Designing a minibinder against a Spirochaetota cyclic nucleotide-binding protein

The target is a cyclic nucleotide-binding domain-containing protein from Spirochaetota, or possibly one domain of it.

Target sequence: MVDTGTLQAYSLFGGLTVEQIDLIRPLMGTAVFNSGEAIIREGDPNDSIYFIVEGRVEVTRCGVLIVELPEGQTFGEMELLDVMPSVATVTASLPVRLVIISNKCVRTMYSRDPKVFGIMMMNLARDLSRRLRRMDEMACAASENPVGFLRHPAETQTVQSLD

The site is mostly helical. Its hydrophobic residues include Leu81, Val106, Tyr110, Phe117, Met121 and Leu128, and its charged ones include Asp82, Arg107 and Lys115. A 69-residue minibinder meets it with helices 1 and 2 and the loop between them.

Starting binder: MSEEARAFLEGMAEVIRVMRRRRGSLESSEEPSEIMKLFAESVEKYGFEELKKLLSEEDLKFFKRLAKR

The two are predicted to dock like this:
Amino acid sequence: MVDTGTLQAYSLFGGLTVEQIDLIRPLMGTAVFNSGEAIIREGDPNDSIYFIVEGRVEVTRCGVLIVELPEGQTFGEMELLDVMPSVATVTASLPVRLVIISNKCVRTMYSRDPKVFGIMMMNLARDLSRRLRRMDEMACAASENPVGFLRHPAETQTVQSLD
Amino acid sequence: MSEEARAFLEGMAEVIRVMRRRRGSLESSEEPSEIMKLFAESVEKYGFEELKKLLSEEDLKFFKRLAKR
């Protein structure tokens, strides 16, 4: 299990005390994936939020890279929030260690401490808002000089000139 | 209202706002997600008036639609 002090340093756990994180840490799952392994496949159901403790993942749709997510980022939350099939495939691009927050974990967390749940929901929402803002910036830049541009959001990547 | 209730409702409101901004479609699953069920339960527990103070009319309408579906 990932150390509490390490978790506290990430935005998802911001504003939580060590005691609060220790209360919820046993409710969370963990998993490790090797480079190249799919964590979520496009079209499949997903009942968990994944938080990257170590490594990196790639998010693709129809084979097109949308964004890479480094440690400290979450994925899978939109399917859990809206109960929809995954719209993208998430693949480990490096060996990755994940913390998993399932539907059951979410309900138990709420039952034990609604304040902790609320703070985590606020942190998650703020992370998503920042990601959406970044995607809007990329879409704006692509519309100025499109060259075969596909309308897929991408995090700050400088390796493709098509942006 | 307790500090726990306020923190919960503020977090809930922020998620609702972001979901509305992110979502490009009105369609979602026929059943509410587990998180939306928890949000609906909390409104019954903590009162609708406090949530109304935190959300715009559009965000509130969006939440009601998700909680019923």
């Amino acid at each position: 299990m990932v150390d509490t002090g390490t978790l506290q340093a990430y935005s998802l756990f911001g504003g939580l005390t060590v005691e609060q994180i220790d209360l919820i840490r046993p409710l969370m799952g963990t998993a490790v994936f090797n480079s190249g392994e799919a964590i979520i496949r496009e079209g499949d159901p997903n009942d968990s939020i994944y938080f990257i403790v170590e490594g990196r993942v790639e998010v693709t749709r129809c084979g097109v890279l949308i964004v890479e997510l480094p440690e400290g980022q979450t994925f899978g939350e939109m399917e859990l929030l809206d109960v929809m099939p995954s719209v993208a495939t998430v693949t480990a691009s490096l060996p990755v260690r994940l913390v998993i927050i399932s539907n059951k974990c979410v309900r138990t967390m709420y039952s034990r401490d609604p304040k902790v749940f609320g703070i985590m929901m606020m942190n998650l929402a703020r992370d998503l808002s920042r990601r959406l803002r970044r995607m809007d910036e990329m879409a704006c830049a692509a519309s100025e000089n499109p060259v075969g541009f596909l309308r897929h959001p991408a995090e700050t990547q400088t390796v493709q000139s098509l942006d | 209202m307790s500090e726990e209730a306020r923190a919960f409702l503020e977090g809930m409101a922020e998620v609702i706002r972001v979901m509305r901004r992110r979502r490009g479609s009105l369609e979602s699953s026929e059943e509410p997600s587990e998180i939306m069920k928890l949000f609906a339960e909390s409104v019954e527990k903590y009162g609708f008036e406090e949530l109304k103070k935190l959300l715009s009319e559009e965000d509130l309408k969006f939440f009601k639609r998700l909680a019923k579906r």

Every structure and effect here comes from computational prediction, with nothing measured in a laboratory. Each candidate is made from, and compared with, the parent sequence, meaning the best design so far.

1. Glu4, in binder helix 1, rests against target Lys115. What does shortening it by Glu4→Asp do? Predicted affinity is about the same, and the mutation is not kept. Asp4 retains the contact and forms a salt bridge with Lys115, while binder Arg21 pairs with target Asp136. These charge pairs may add little because water competes for them.

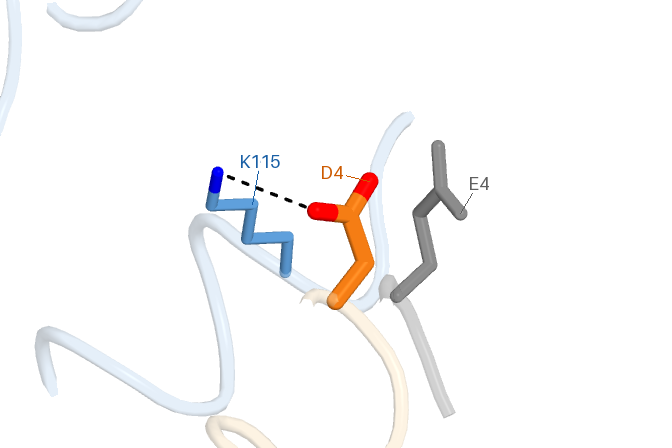
Glu4→Asp beside target Lys115, with the old side chain in gray, the new one in orange and the target in blue. Only one of the repeated predictions is pictured each time, with dashes for its possible hydrogen bonds; a bond that most other predictions lack is treated as absent in the text.

2. Binder Arg21, in helix 1, hydrogen-bonds to target Ser129, and Ser29, in the loop, lies against target Val83. How does Arg21→Val + Ser29→Ala fare? Predicted binding hardly changes, so the parent sequence stays. Both contacts disappear, and binder Ser33 loses its hydrogen bond to target Leu81. New interactions, including a salt bridge from binder Arg23 to target Asp82, may compensate.

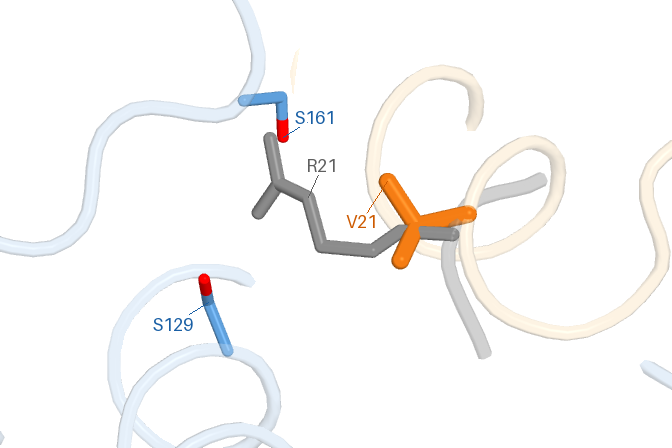
Arg21→Val with target Ser129 and Ser161.

3. Binder Arg22, in helix 1, contacts target Met78 and Leu132, while Leu38, in helix 2, sits among target Val106, Arg107, Tyr110 and Phe117. What follows from Arg22→Trp + Leu38→Lys? The candidate is predicted to bind more weakly and is dropped. Its placement is too uncertain to read contacts from. Lysine plausibly suits a hydrophobic patch beside an arginine poorly, but the bulky tryptophan could also be responsible.

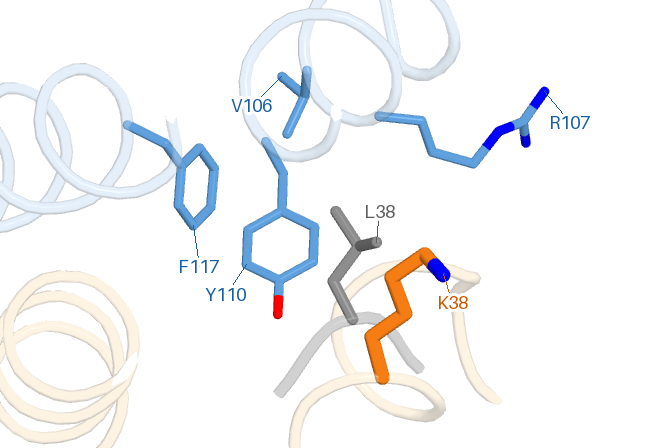
Leu38→Lys with target Val106, Arg107, Tyr110 and Phe117.

4. Glu31, in the binder loop, only grazes target Val83. What happens with Glu31→Leu? Predicted affinity falls sharply, and the mutation is discarded. No reliable binding arrangement emerges, and so slight an original contact does not explain the loss. The loop may depend on glutamate for its shape.

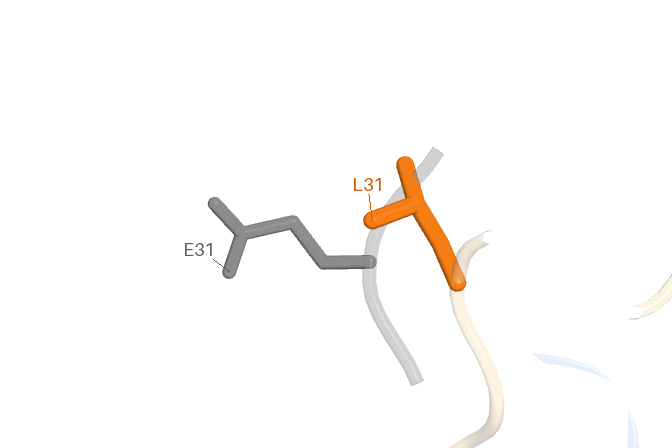
Glu31→Leu, with no target residue near enough to draw.

5. Its binder neighbor Pro32 also has only marginal contact with target Val83. How does Pro32→Ile affect the complex? It is predicted to destabilize the complex greatly and is not kept. The binder can no longer be placed with confidence. Proline restricts the backbone, so it may hold the loop in a shape that positions helix 2.

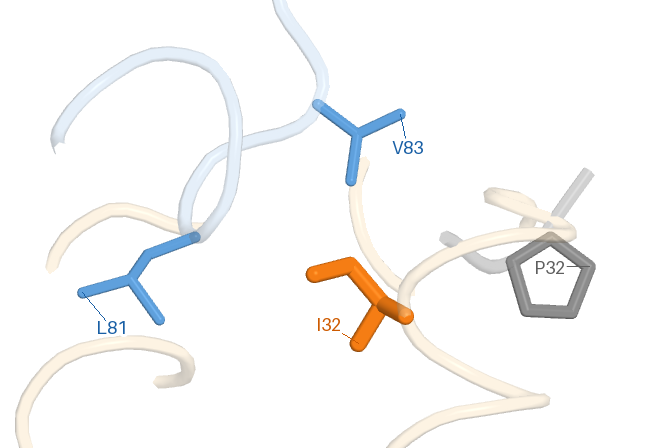
Pro32→Ile with target Leu81 and Val83.

6. Glu34, in binder helix 2, touches target Asn103 and forms a salt bridge with target Arg107. What comes of Glu34→Thr? Predicted affinity holds roughly level, leaving the parent sequence in place. Thr34 touches both residues and hydrogen-bonds to Asn103. Binder positions 34 and 41 both lose their salt bridges to Arg107, perhaps offset by that hydrogen bond and by binder Arg23 pairing with target Asp82.

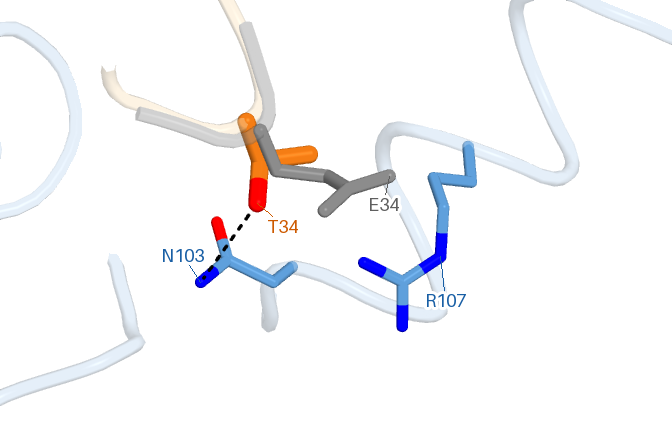
Glu34→Thr with target Asn103 and Arg107.

7. Met36, also in binder helix 2, just brushes target Leu81. What does Met36→Lys do? The candidate is predicted to bind far more weakly and is set aside. There is no dependable model of its interface. Methionine may help pack the binder's own helices, a role that a charged side chain would fill poorly.

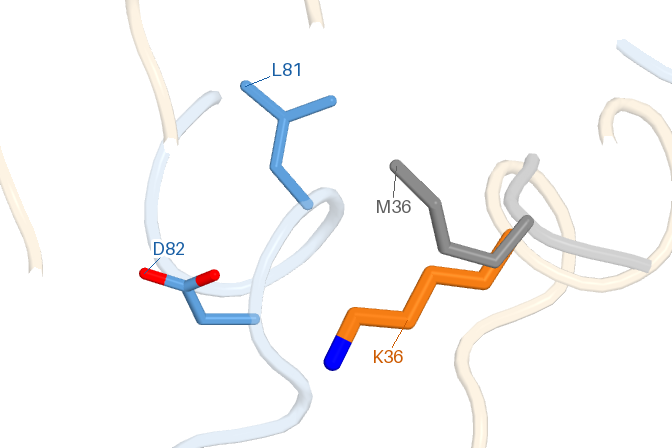
Met36→Lys with target Leu81 and Asp82.

8. Binder Lys37, next along the helix, makes slight contact with target Arg107. How does Lys37→Arg, which preserves the charge, turn out? Predicted affinity falls, and lysine stays. The binding geometry becomes uncertain, so contacts offer no explanation. One possibility is that the larger cationic group is harder to accommodate near the target's arginine.

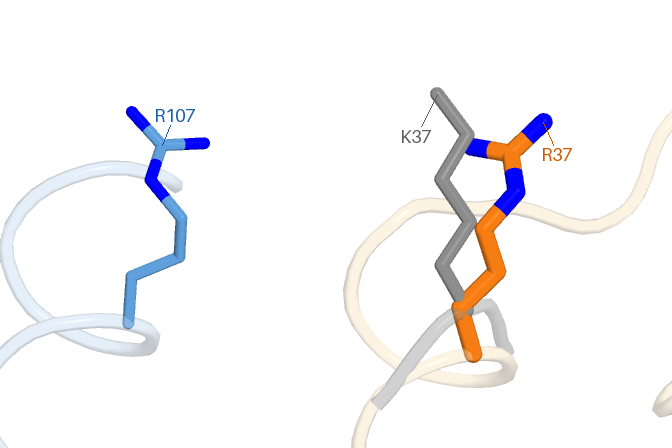
Lys37→Arg with target Arg107.

9. Ala7, in binder helix 1, lies against target Lys115. What is the effect of Ala7→Ile? The candidate is predicted to bind more tightly and becomes the parent sequence. Ile7 keeps the Lys115 contact and reaches target Ile119, probably covering hydrophobic surface that alanine leaves open. Elsewhere, binder Glu14 meets target Met122 and binder Arg23 pairs with target Asp82, although binder Glu4 approaches the like-charged target Asp113.

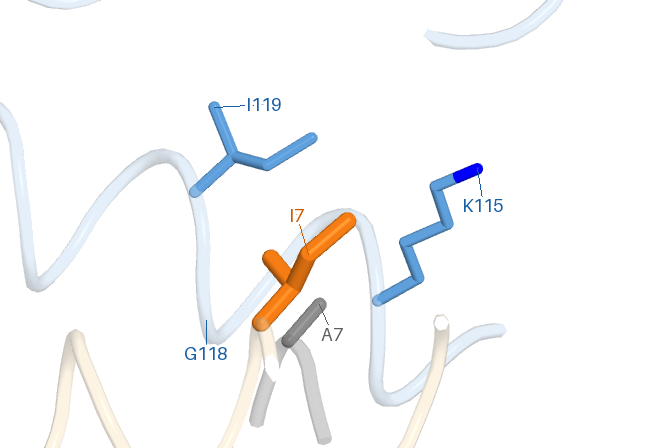
Ala7→Ile with target Lys115, Gly118 and Ile119.

10. Binder Arg21 now touches target Leu132 as well as hydrogen-bonding to Ser129, and binder Glu31 still skims target Val83. What results from Arg21→Tyr + Glu31→Asp? The pair is predicted to destabilize the complex and is dropped. Tyr21 keeps the Leu132 contact but hydrogen-bonds to target Asp136 instead, while Asp31 remains peripheral. The earlier tolerance of Val21 and sensitivity to Leu31 make position 31 a suspect, though neither mutation is tested alone.

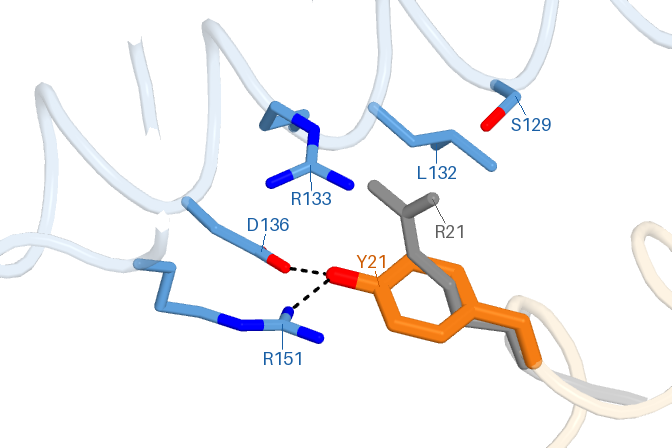
Arg21→Tyr with target Ser129, Leu132, Arg133 and Asp136.

11. Binder Val15, in helix 1, contacts target Leu81 and Met121, and binder Leu38 contacts target Val106, Arg107, Tyr110 and Phe117. What does Val15→Ile + Leu38→Ile bring? Predicted affinity rises, and both mutations are carried forward. Ile15 meets target Met121, Leu124 and Ala125, Ile38 keeps leucine's partners, and binder Ile35 gains contact with Val106. A closer hydrophobic fit is the likely reason, but the credit cannot be assigned to either mutation.

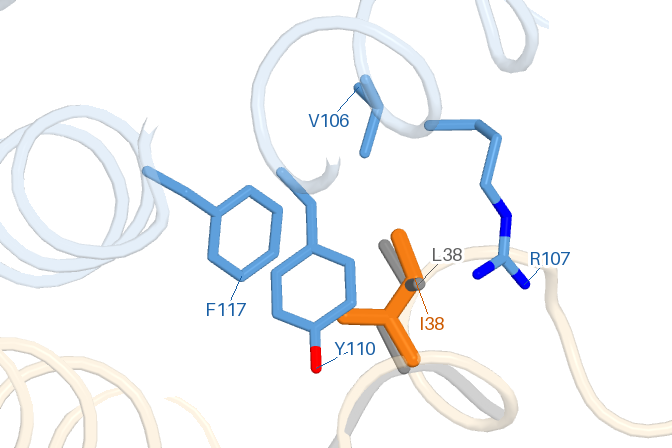
Leu38→Ile with target Val106, Arg107, Tyr110 and Phe117.

12. Met19, in binder helix 1, rests on target Leu81 and Asp82. How does Met19→Leu compare? Predicted binding is essentially unchanged, and methionine stays. Leu19 keeps Leu81 and trades Asp82 for target Met78, while binder Ile15 picks up Leu81. Either hydrophobic side chain seems adequate here.

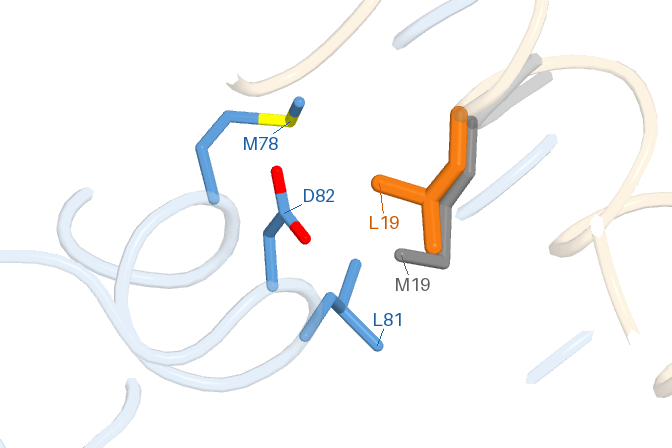
Met19→Leu with target Met78, Leu81 and Asp82.

13. Binder Ser29 touches target Val83 and now hydrogen-bonds to its backbone, while Glu41, in helix 2, forms a salt bridge with target Arg107. What happens with Ser29→His + Glu41→Gln? The candidate is predicted to bind more weakly and is rejected. His29 has no lasting partner, Gln41 only brushes target Tyr110, and binder Glu34 and Ile38 lose packing against Arg107. Earlier candidates tolerate losing the Ser29 contact or the Glu41 bridge, so the cost may lie in the combined losses or in the new side chains themselves.

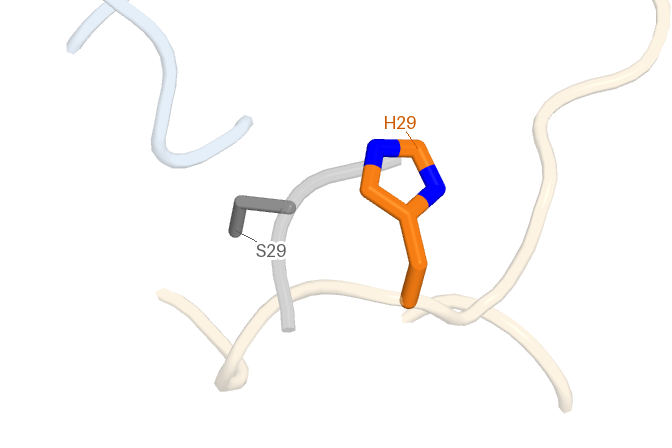
Ser29→His, with the old binder overlaid on the new pose and no target residue near enough to draw.

14. Binder Ile7 contacts target Lys115 and Ile119, while Arg23, also in helix 1, currently has no consistent target partner. What does Ile7→Glu + Arg23→Asn do? Predicted affinity falls, so the parent sequence stands. Glu7 forms a salt bridge with Lys115 but loses Ile119, and Asn23 stays unengaged. The charge pair probably fails to replace hydrophobic packing, though asparagine could also weaken the helix.

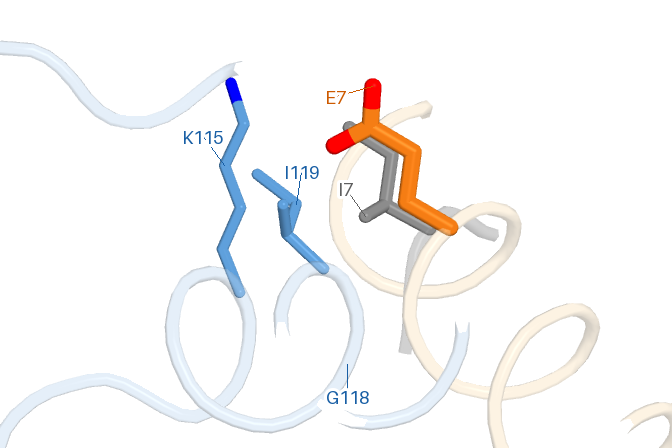
Ile7→Glu with target Lys115, Gly118 and Ile119.

15. Leu66, in binder helix 4, scarcely reaches target Asp82. What follows from Leu66→Tyr? The predicted stability of the complex is about the same, and the mutation is not adopted. Tyr66 lies against Asp82 and hydrogen-bonds to it, but at the interface edge this bond may merely replace one with water.

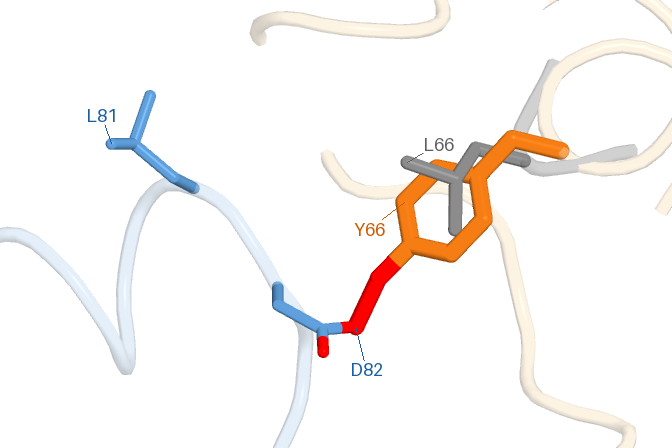
Leu66→Tyr with target Leu81 and Asp82.

16. Glu14, in binder helix 1, leans on target Met122. How does Glu14→Ser fare? It is predicted to stabilize the complex and joins the parent sequence. Ser14 makes only faint contact with target Met122 and Ala125, so added contacts cannot explain the gain. Removing a carboxylate from beside nonpolar surface may lower the cost of shedding water.

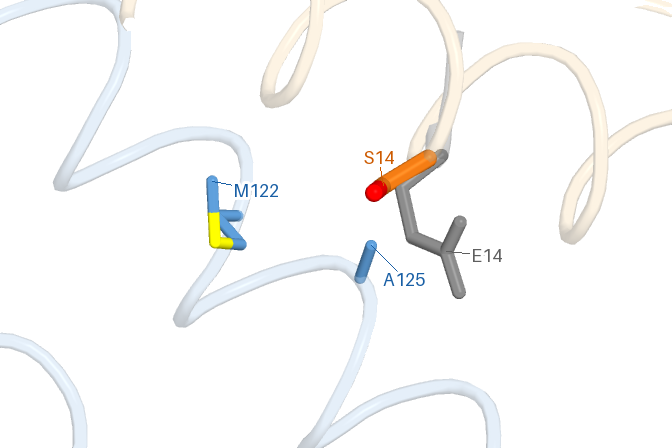
Glu14→Ser with target Met122 and Ala125.

17. Phe8, in binder helix 1, sits against target Tyr110, Pro114 and Phe117. What is the effect of Phe8→Leu? Predicted affinity barely moves, and phenylalanine is retained. Leu8 keeps the aromatic partners but loses Pro114, and binder Glu4 loses its packing against target Lys115. Binder Ser42 gains a hydrogen bond to Tyr110, which may help balance the losses.

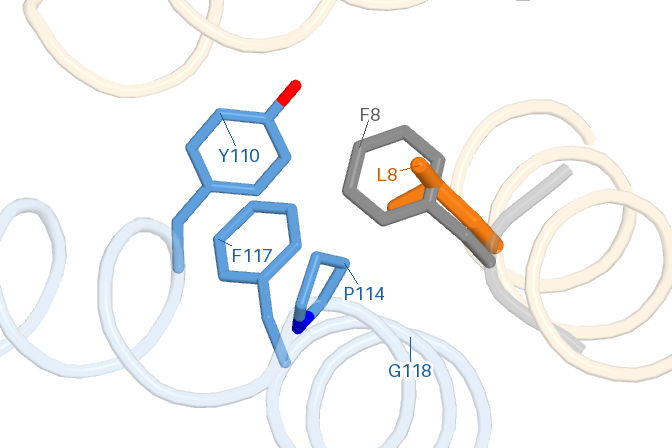
Phe8→Leu with target Tyr110, Pro114, Phe117 and Gly118.

18. Binder Val18, in helix 1, contacts target Ala125, Leu128 and Ser129, and binder Ile38 contacts target Val106, Arg107, Tyr110 and Phe117. What comes of Val18→His + Ile38→Val? The candidate is predicted to bind much more weakly and is discarded. His18 retains only Leu128, Val38 loses Val106, and binder Arg22 leaves target Leu132. Histidine may be too large and polar for its spot and valine too short for its own, but their effects cannot be separated.

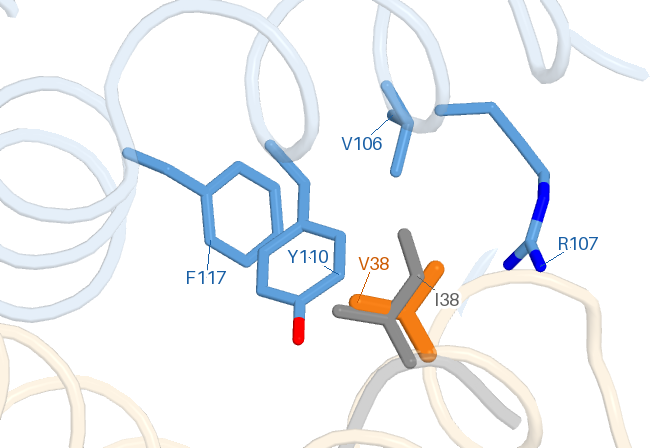
Ile38→Val with target Val106, Arg107, Tyr110 and Phe117.

19. Leu51, in binder helix 3, makes no persistent contact with the target. What does Leu51→Ala do? Predicted affinity rises, and the mutation is kept. Ala51 likewise has no regular target partner. Binder Ser33 gains a hydrogen bond to the backbone of target Leu80, while binder Ile7, Val18 and Met19 lose contact with target Gly118, Ser129 and Asp82, respectively. These shifts do not clearly explain the gain, which may come from repacking within the binder.

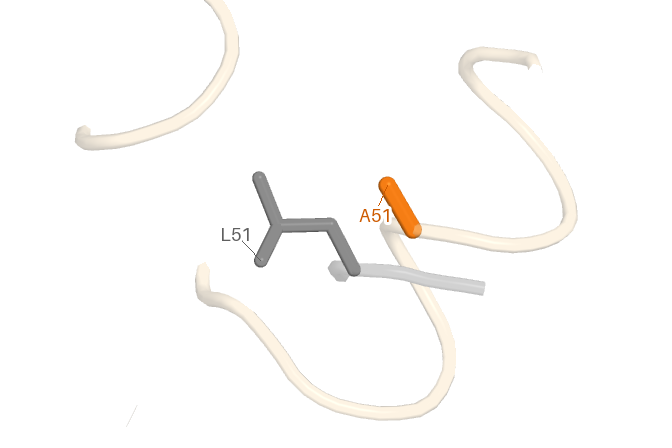
Leu51→Ala, with no target residue near enough to draw.

The best design overall carries Ala7→Ile + Glu14→Ser + Val15→Ile + Leu38→Ile + Leu51→Ala. It is predicted to bind far more tightly than the starting binder, and its interface is modelled with confidence.

Final binder: MSEEARIFLEGMASIIRVMRRRRGSLESSEEPSEIMKIFAESVEKYGFEEAKKLLSEEDLKFFKRLAKR

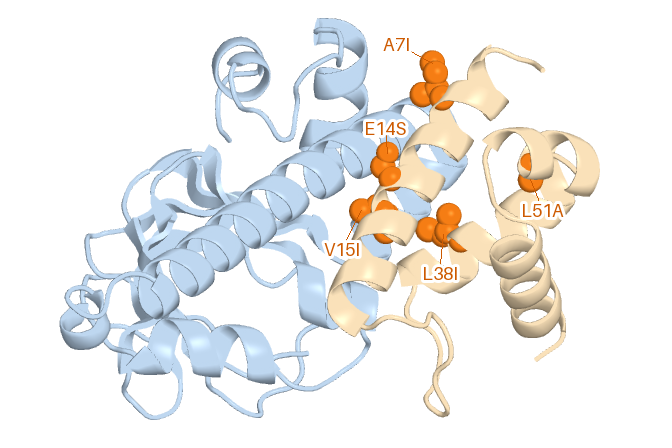
The whole final complex, with the target in pale blue, the binder in pale orange and side chains that differ from the start as orange spheres.

Against this target, the predictions favor a closely fitted hydrophobic face on binder helices 1 and 2. Binder Ile7 reaches target Lys115 and Ile119, Ile15 covers target Leu81, Met121, Leu124 and Ala125, and Val18 meets target Ala125 and Leu128. Binder Ile38 occupies the patch formed by target Val106, Arg107, Tyr110 and Phe117, with binder Ile35 and Phe39 extending the face. Position 8 accepts phenylalanine or leucine, and position 19 methionine or leucine.

Around that face, the predictions prefer serine to glutamate at binder position 14 and, away from the target, alanine to leucine at 51. The final model pairs binder Glu3 with target Lys115, Glu34 and Glu41 with target Arg107, Arg21 with target Asp136, and Arg23 with target Asp82. Even so, extra salt bridges or hydrogen bonds do not reliably raise predicted affinity.

The predictions also favor keeping binder Glu31, Pro32, Met36 and Lys37, although these hardly meet the target. They argue against charged or bulky polar side chains at positions 7, 18 and 38, and against shrinking position 38, though that evidence comes from paired mutations.